How can a nanobody grip a surface where greasy tryptophan and proline rings lie among arginines and acidic side chains? The rings invite burial, yet covering a charge costs it its water unless a polar partner steps in. This site belongs to a NIL domain-containing protein from Cyanophyceae. Nothing here has been tested at the bench: structures and binding outcomes alike are model predictions.

Target: MSSDTATTELRIRLCIPEPRRNEPIIYTLITEYQLQVNIAAATMGANGIGEGWFDLSLAGPSERIEEAIAYLRTNGLEVWTESEPTDW

Starting nanobody: QVQLQESGGGLVQAGGSLRLSCAASGHTFNIKIMGWFRQAPGKEREFVGAITILLGRISYADSVKDRFTISRDNAKNTVYLEMNNLKPEDTAVYYCAAKKAVLTGGGGYTDEIYWGQGTQVTVSS

Predicted complex (target, then binder):
Amino acid sequence: MSSDTATTELRIRLCIPEPRRNEPIIYTLITEYQLQVNIAAATMGANGIGEGWFDLSLAGPSERIEEAIAYLRTNGLEVWTESEPTDW
Amino acid sequence: QVQLQESGGGLVQAGGSLRLSCAASGHTFNIKIMGWFRQAPGKEREFVGAITILLGRISYADSVKDRFTISRDNAKNTVYLEMNNLKPEDTAVYYCAAKKAVLTGGGGYTDEIYWGQGTQVTVSS
């Protein structure tokens, strides 16, 4: 059942502000949007103080990825995707 | 704030080479693109080339594509421009630029562009 579904992969950078760090944001991406999520890099402040930044790879159907990004942004989280080098 | 510092400019004979460096300091985590622009006297500042920070994609202006190489040292937040086979038309002030995502609150952000002070490259015949 699982091997014939076309999937894409998108790399994003997600900022989780300090007041929001206890929310299960990555869990939601996996469970509600059924995405494979890989954490490529993460930066957190000392003792958990300050915002967290996560470089994520999202894999799944492109429609699910789009819905997940919309969820993040509608919920007030900064998400940015890779830009083109000429995008100035 | 992000500060950009260029180095490596100077006077060089046509056909020669120079390597420019741009070190970024300050709040550099949200930099999306680093790149190089140049401005010759009496002309508009023009794009030379850039590299994206997340995936390292590179693009060059057509006029320099086979002669210039951009590279990046992730550990030092430093971007390089290796210029080979220099021509008098390459004479300009070269500026490092960084495009940074700046949070606006409420889940939005704006892109801001930060510029270095510029470094002079002079190619004599």

Numbering runs sequentially along each chain, without an antibody scheme. All mutations are in the binder, and target residues are identified as such. Each round modifies the incumbent, the best design so far, beginning with the starting nanobody.

Problem, round 1. What do F29W and N30L in CDR1 do together with K99T in CDR3?

Solution. The variant is a poorer predicted binder and is dropped. In the incumbent, Phe29 and Asn30 lie against target Trp53, and Lys99 forms a salt bridge with target Asp87. Threonine cannot supply that charge, a plausible cost, but the new complex is too uncertain to assign blame.

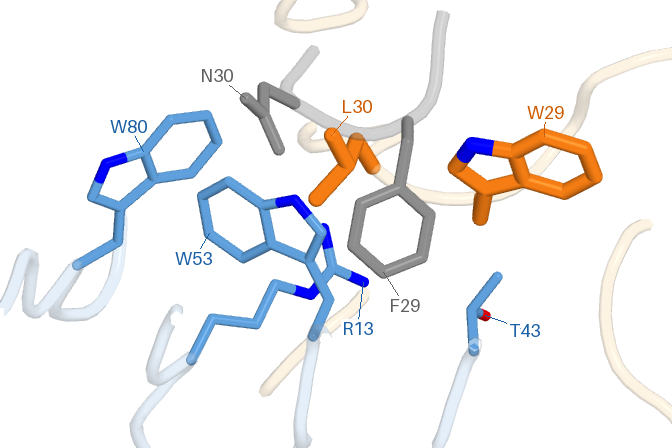
F29W and N30L near target Arg13, Thr43 and Trp53, with old side chains gray, new ones orange and target residues blue. The close-ups each come from a single predicted structure, whose polar contacts are dashed; only those that persist from model to model count as bonds in the text.

Problem, round 2. How do F29S and I33T in CDR1, I58T in CDR2 and E112K in CDR3 fare?

Solution. They bring a predicted loss and are discarded. Ile33 packs against target Ser83, Asp87 and Trp88, whereas Ile58 and Glu112 contribute little contact. Threonine may offer the tryptophan too little hydrocarbon, though no reliable structure emerges to check this.

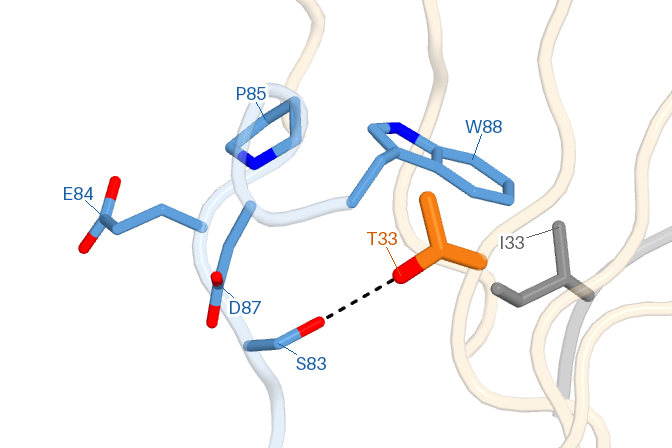
I33T beside target Ser83, Pro85, Asp87 and Trp88.

Problem, round 3. What follows from F29H and I33V in CDR1 plus L54I in CDR2?

Solution. The design comes out behind in the prediction, so the incumbent stays. Leu54 nestles among target Arg11, Ile12, Asp55 and Glu82. Isoleucine branches nearer the backbone, and valine shortens position 33 by a carbon. Either might loosen the fit, but the variant's placement is unresolved.

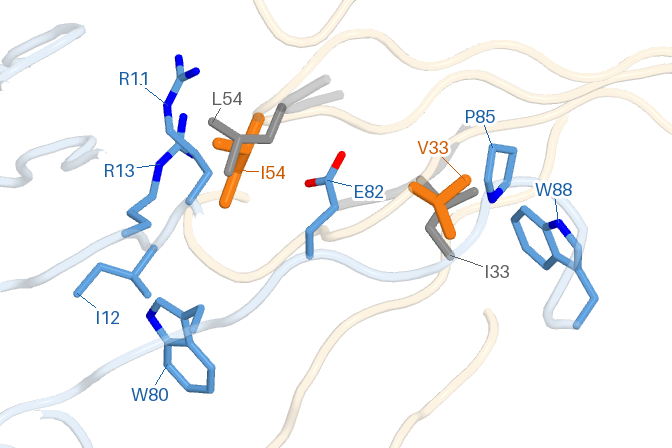
L54I and I33V with target Arg11, Ile12, Glu82 and Trp88.

Problem, round 4. What happens with N30K in CDR1, L54Y in CDR2, and A97W and G107T in CDR3?

Solution. The modelled interface deteriorates, and none is kept. Little Ala97 already touches target Trp88, and Leu54 has close neighbours too. Large rings could crowd both places, which remains an inference without a dependable pose.

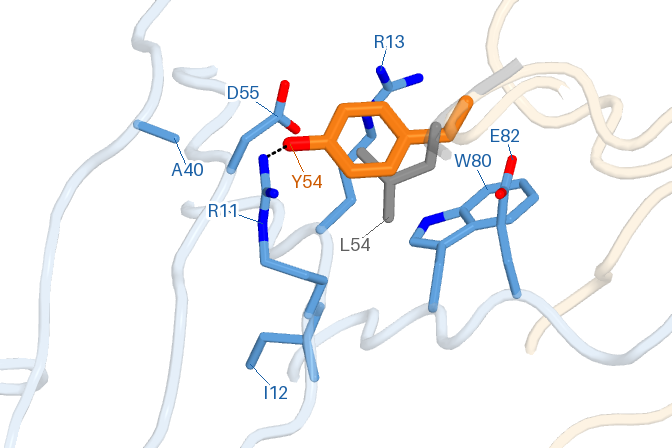
L54Y among target Arg11, Ile12, Asp55 and Glu82.

Problem, round 5. What comes of I53S in CDR2 with T104L and G105S in CDR3?

Solution. This is a better predicted binder and becomes the incumbent. None of the old residues holds a steady contact, and of the new ones only Ser53 brushes the target, at Arg13. Elsewhere, Tyr109 gains target Trp53 while Leu103 loses its packing on target Glu78. These small shifts do not explain the gain.

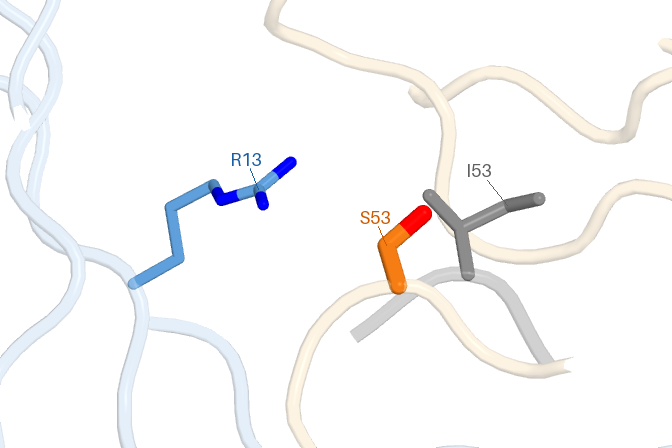
I53S beside target Arg13.

Problem, round 6. How does the binder respond to N30I in CDR1, L54S in CDR2 and A101Y in CDR3?

Solution. The result is a large predicted loss, and the set is rejected. Leu54 now packs against target Ile12, Arg13, Asp55, Thr81 and Glu82. Serine would fill much less of that space, a reasonable suspect, although the model cannot settle on a complex.

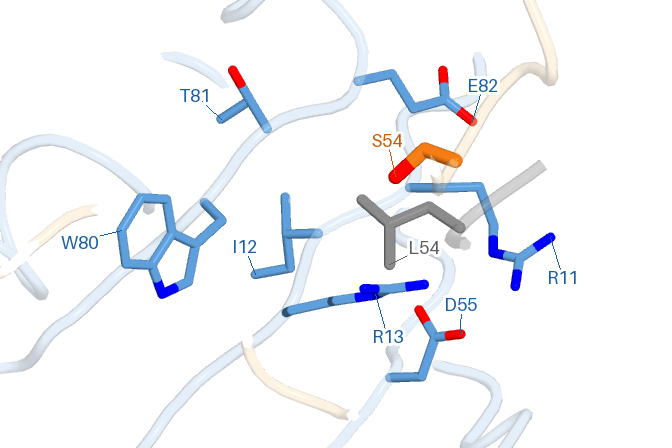
L54S surrounded by target Ile12, Arg13, Asp55 and Glu82.

Problem, round 7. What is the effect of K32L in CDR1, S53G and L55K in CDR2, and Y109P in CDR3?

Solution. The variant falls behind in the prediction and is set aside. In the incumbent, Lys32 rests on target Trp80, Leu55 on target Arg11 and Glu82, and Tyr109 on target Trp53 and Glu78. Glycine and proline alter loop flexibility, but no trustworthy pose shows whether that matters.

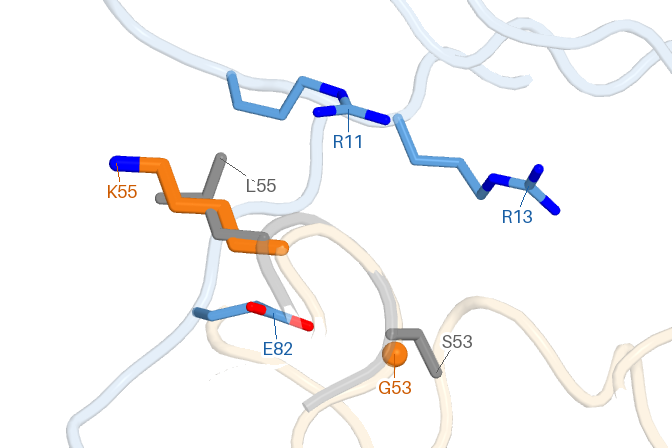
L55K and S53G near target Arg11, Arg13 and Glu82.

Problem, round 8. Where do T52V in CDR2 and I113R in CDR3 lead?

Solution. They give a far poorer predicted binder, which is abandoned. Thr52 hydrogen-bonds to target Glu82, and valine has its shape without its hydroxyl. Ile113 packs on target Trp88, where arginine would bring a charge to a nonpolar contact. Both could hurt; the variant's own contacts cannot be established.

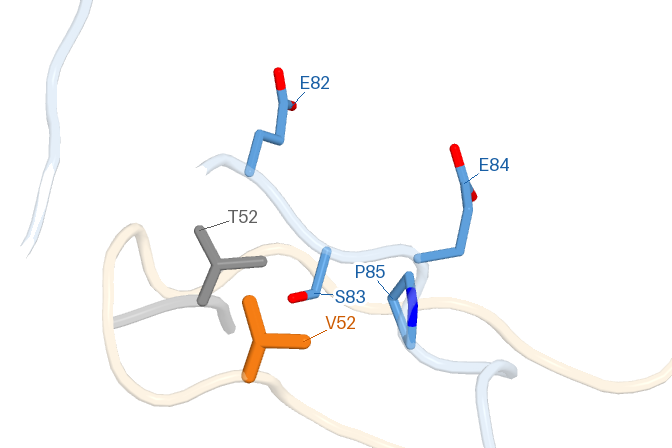
T52V next to target Glu82 and Pro85.

Problem, round 9. What do K32L and Y109P do as a pair?

Solution. The prediction is about level, and the incumbent stands. The pose shifts: Leu32 reaches target Arg13, Thr81 and Glu82 as well as Trp80, while Pro109 gives up the tyrosine's contacts. Gains and losses may cancel. The setback in round 7 therefore seems to require S53G, L55K or both.

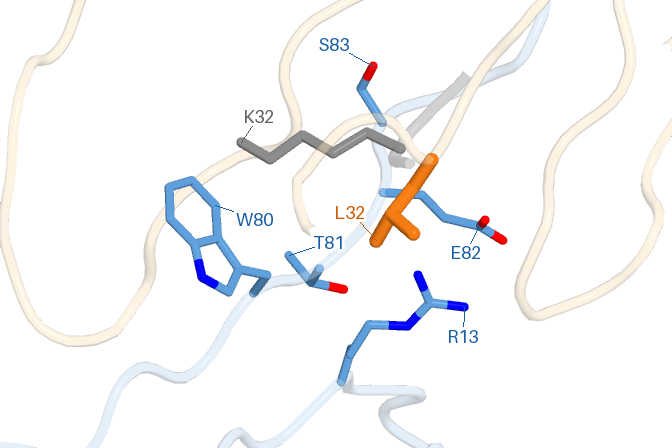
K32L with target Arg13, Trp80, Thr81 and Glu82.

Problem, round 10. How do I33Y in CDR1 and G108N in CDR3 perform?

Solution. The modelled interface deteriorates, so neither is retained. Tyr33 adds hydrogen bonds to target Ser83 and Asp87, and Asn108 makes no steady contact. However, Arg57 loses its salt bridge to target Glu84 and its packing on target Pro85, and Phe47 leaves target Thr86. New hydrogen bonds may not repay disturbed contacts nearby.

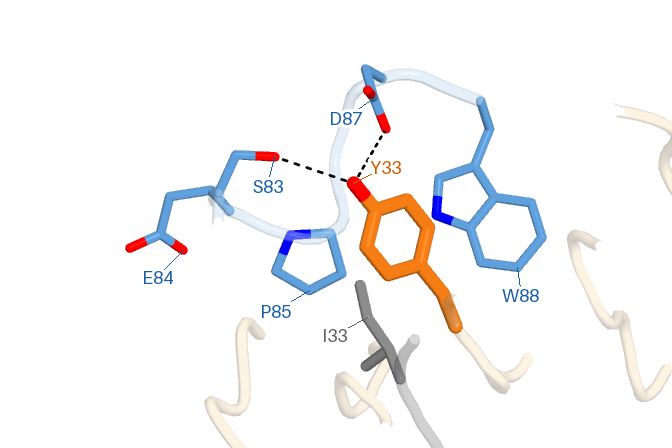
I33Y beside target Ser83, Pro85, Asp87 and Trp88.

Problem, round 11. What results from F29K in CDR1, S59L in CDR2, and A101L and I113Y in CDR3?

Solution. A predicted loss leaves the incumbent in place. Ser59 and Ile113 already meet target Pro85 and Trp88, respectively, so larger residues may not fit. Lys29 might also be repelled by target Arg13. With the docking uncertain, these remain possibilities.

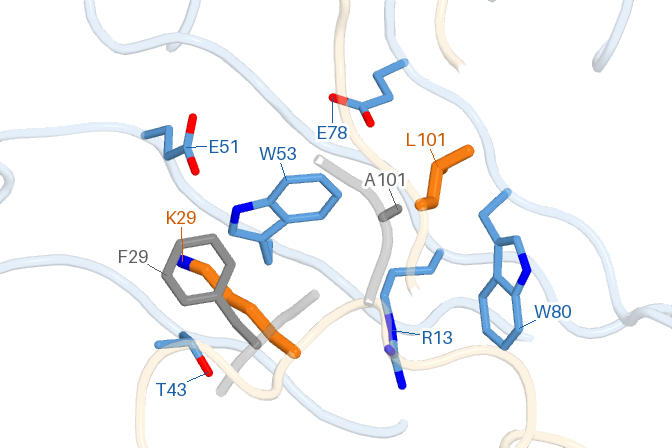
F29K and A101L near target Arg13, Trp53 and Trp80.

Problem, round 12. What do F29Q in CDR1 and A101G in CDR3 produce?

Solution. The pair comes out ahead in the prediction and is carried forward. Gln29 keeps the backbone hydrogen bond to target Arg13 and the packing on target Trp53, so neither needs an aromatic ring here. Gly101, like alanine, only grazes target Trp80. Ser53 gains a hydrogen bond to target Arg13, and Tyr109 moves from target Trp53 and Glu78 to Trp80. Neither mutation can be credited alone.

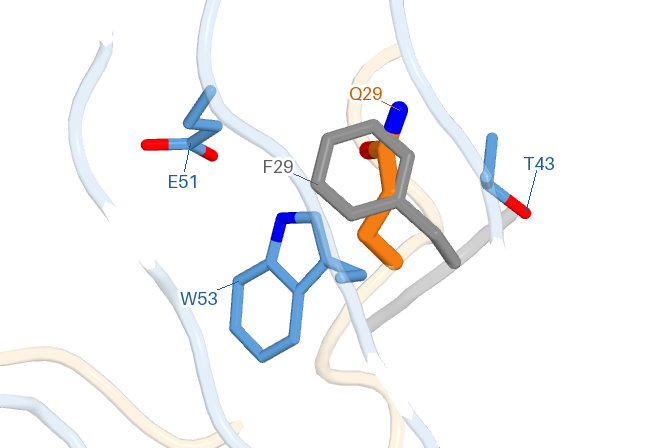
F29Q near target Thr43, Glu51 and Trp53.

Problem, round 13. How does the design take I33L and M34V in CDR1, S59W in CDR2 and Y109W in CDR3?

Solution. It falls far behind in the prediction and is discarded. Ile33 and Ser59 both contact target Pro85, and Ile33 also meets target Trp88. Reshaping one while greatly enlarging the other could spoil that fit, though no credible structure confirms it.

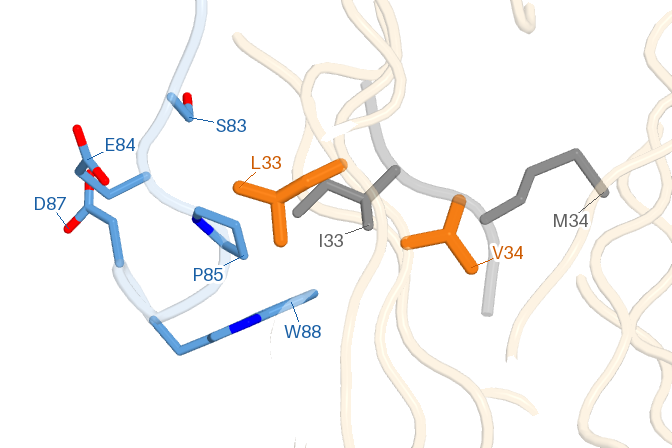
I33L and M34V near target Pro85, Asp87 and Trp88.

Problem, round 14. What happens with S53R in CDR2 alongside A97M and L103S in CDR3?

Solution. The predicted loss is large, and the incumbent remains. Arginine would replace serine's hydrogen bond to target Arg13 with a nearby like charge, and methionine may crowd target Trp88. The pose is too doubtful to distinguish these explanations.

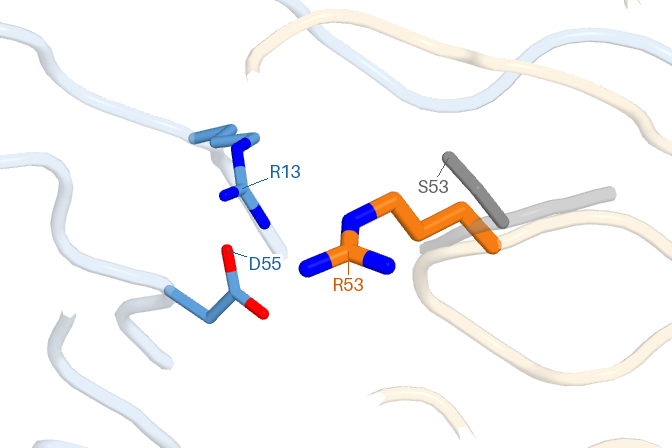
S53R near target Arg13 and Asp55.

Problem, round 15. What is the outcome of K32L in CDR1 with E112I in CDR3?

Solution. The modelled interface improves, giving a new incumbent. Lys32 has been only skimming target Trp80 and Ser83, whereas Leu32 packs on the tryptophan, plausibly burying ring surface without burying a charge. Position 112 has no steady contact before or after, but an indirect contribution is possible.

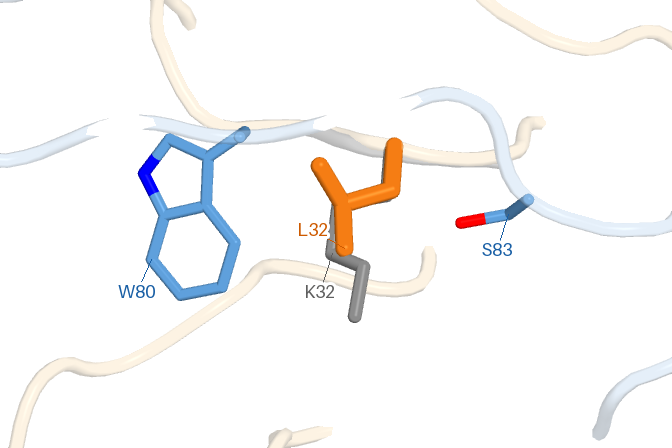
K32L beside target Trp80 and Ser83.

Problem, round 16. What do N30I in CDR1 and L55K, G56N and R57K in CDR2 do?

Solution. They yield a predicted gain, and all are adopted. Position 30 switches from target Trp53 to Trp80, and Leu32 extends to target Arg13, Thr81 and Glu82. Lys55 preserves leucine's contacts, while Asn56 makes no steady ones. Lys57 keeps the salt bridge to target Glu84 but loses arginine's bonds to target Glu82 and Ser83. Fuller cover of target Trp80 may outweigh these and other lost contacts. N30I and L55K also appear in earlier losing sets, so a group's result does not judge each member.

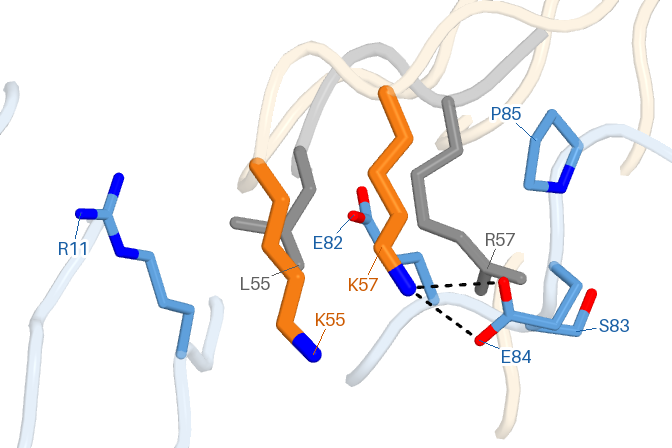
R57K and L55K with target Arg11, Glu82, Glu84 and Pro85.

Problem, round 17. How do Q29F in CDR1 and S105G in CDR3 compare with the incumbent?

Solution. This is a much poorer predicted binder and is not kept. Phe29 holds neither of glutamine's contacts, to target Arg13 and Trp53. Ser105 by now packs on target Arg73 and Val79 and hydrogen-bonds to the backbone of target Leu77 and Val79; glycine offers only a backbone bond to target Arg73. Both mutations restore starting residues, suggesting that a residue's worth depends on its current surroundings.

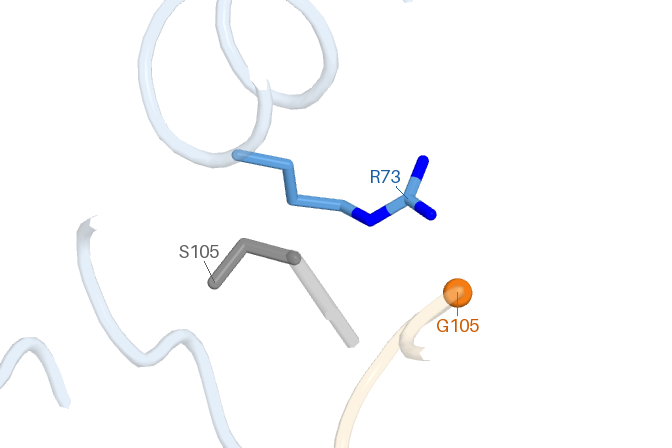
S105G near target Arg73, with the old binder laid onto the new pose.

The best design is the one from round 16, which also carries the mutations of rounds 5, 12 and 15. It is a far better predicted binder than the start, with a confidently modelled interface.

Final nanobody: QVQLQESGGGLVQAGGSLRLSCAASGHTQIILIMGWFRQAPGKEREFVGAITSLKNKISYADSVKDRFTISRDNAKNTVYLEMNNLKPEDTAVYYCAAKKGVLLSGGGYTDIIYWGQGTQVTVSS

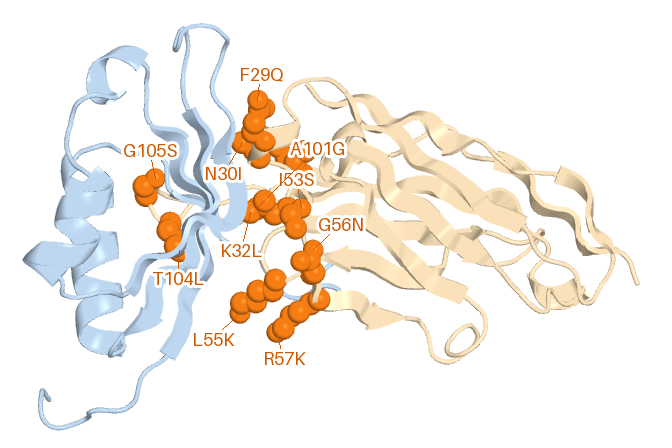
The whole final complex, with the target pale blue, the binder pale orange and side chains that differ from the start as orange spheres.

For this target, the predictions favor nonpolar cover for its tryptophans. Binder Ile33, Phe37, Phe47, Ala50, Ala97 and Ile113 surround target Trp88, while Ile30, Leu32 and Leu103 cover target Trp80. Leu54 fits beside target Ile12, and Leu104 lies against target Ile69, Val79 and Thr81.

They also favor well-placed polar partners: the Thr52 hydroxyl for target Glu82, and positive charges at binder positions 57 and 99 for target Glu84 and Asp87. Gln29 meets target Arg13 and Trp53, and small polar residues suit positions 53 and 105. In CDR3, Val102 and Leu104 pair backbone to backbone with target Thr81 and Val79.

The changes to avoid appear to be replacing Ile33 or Leu54, removing the hydroxyl at 52 or the charge at 99, enlarging 59, 97 or 113, and putting positive charge near target Arg13. Each is tested only alongside other mutations, so the predictions support these as cautions rather than rules for single residues.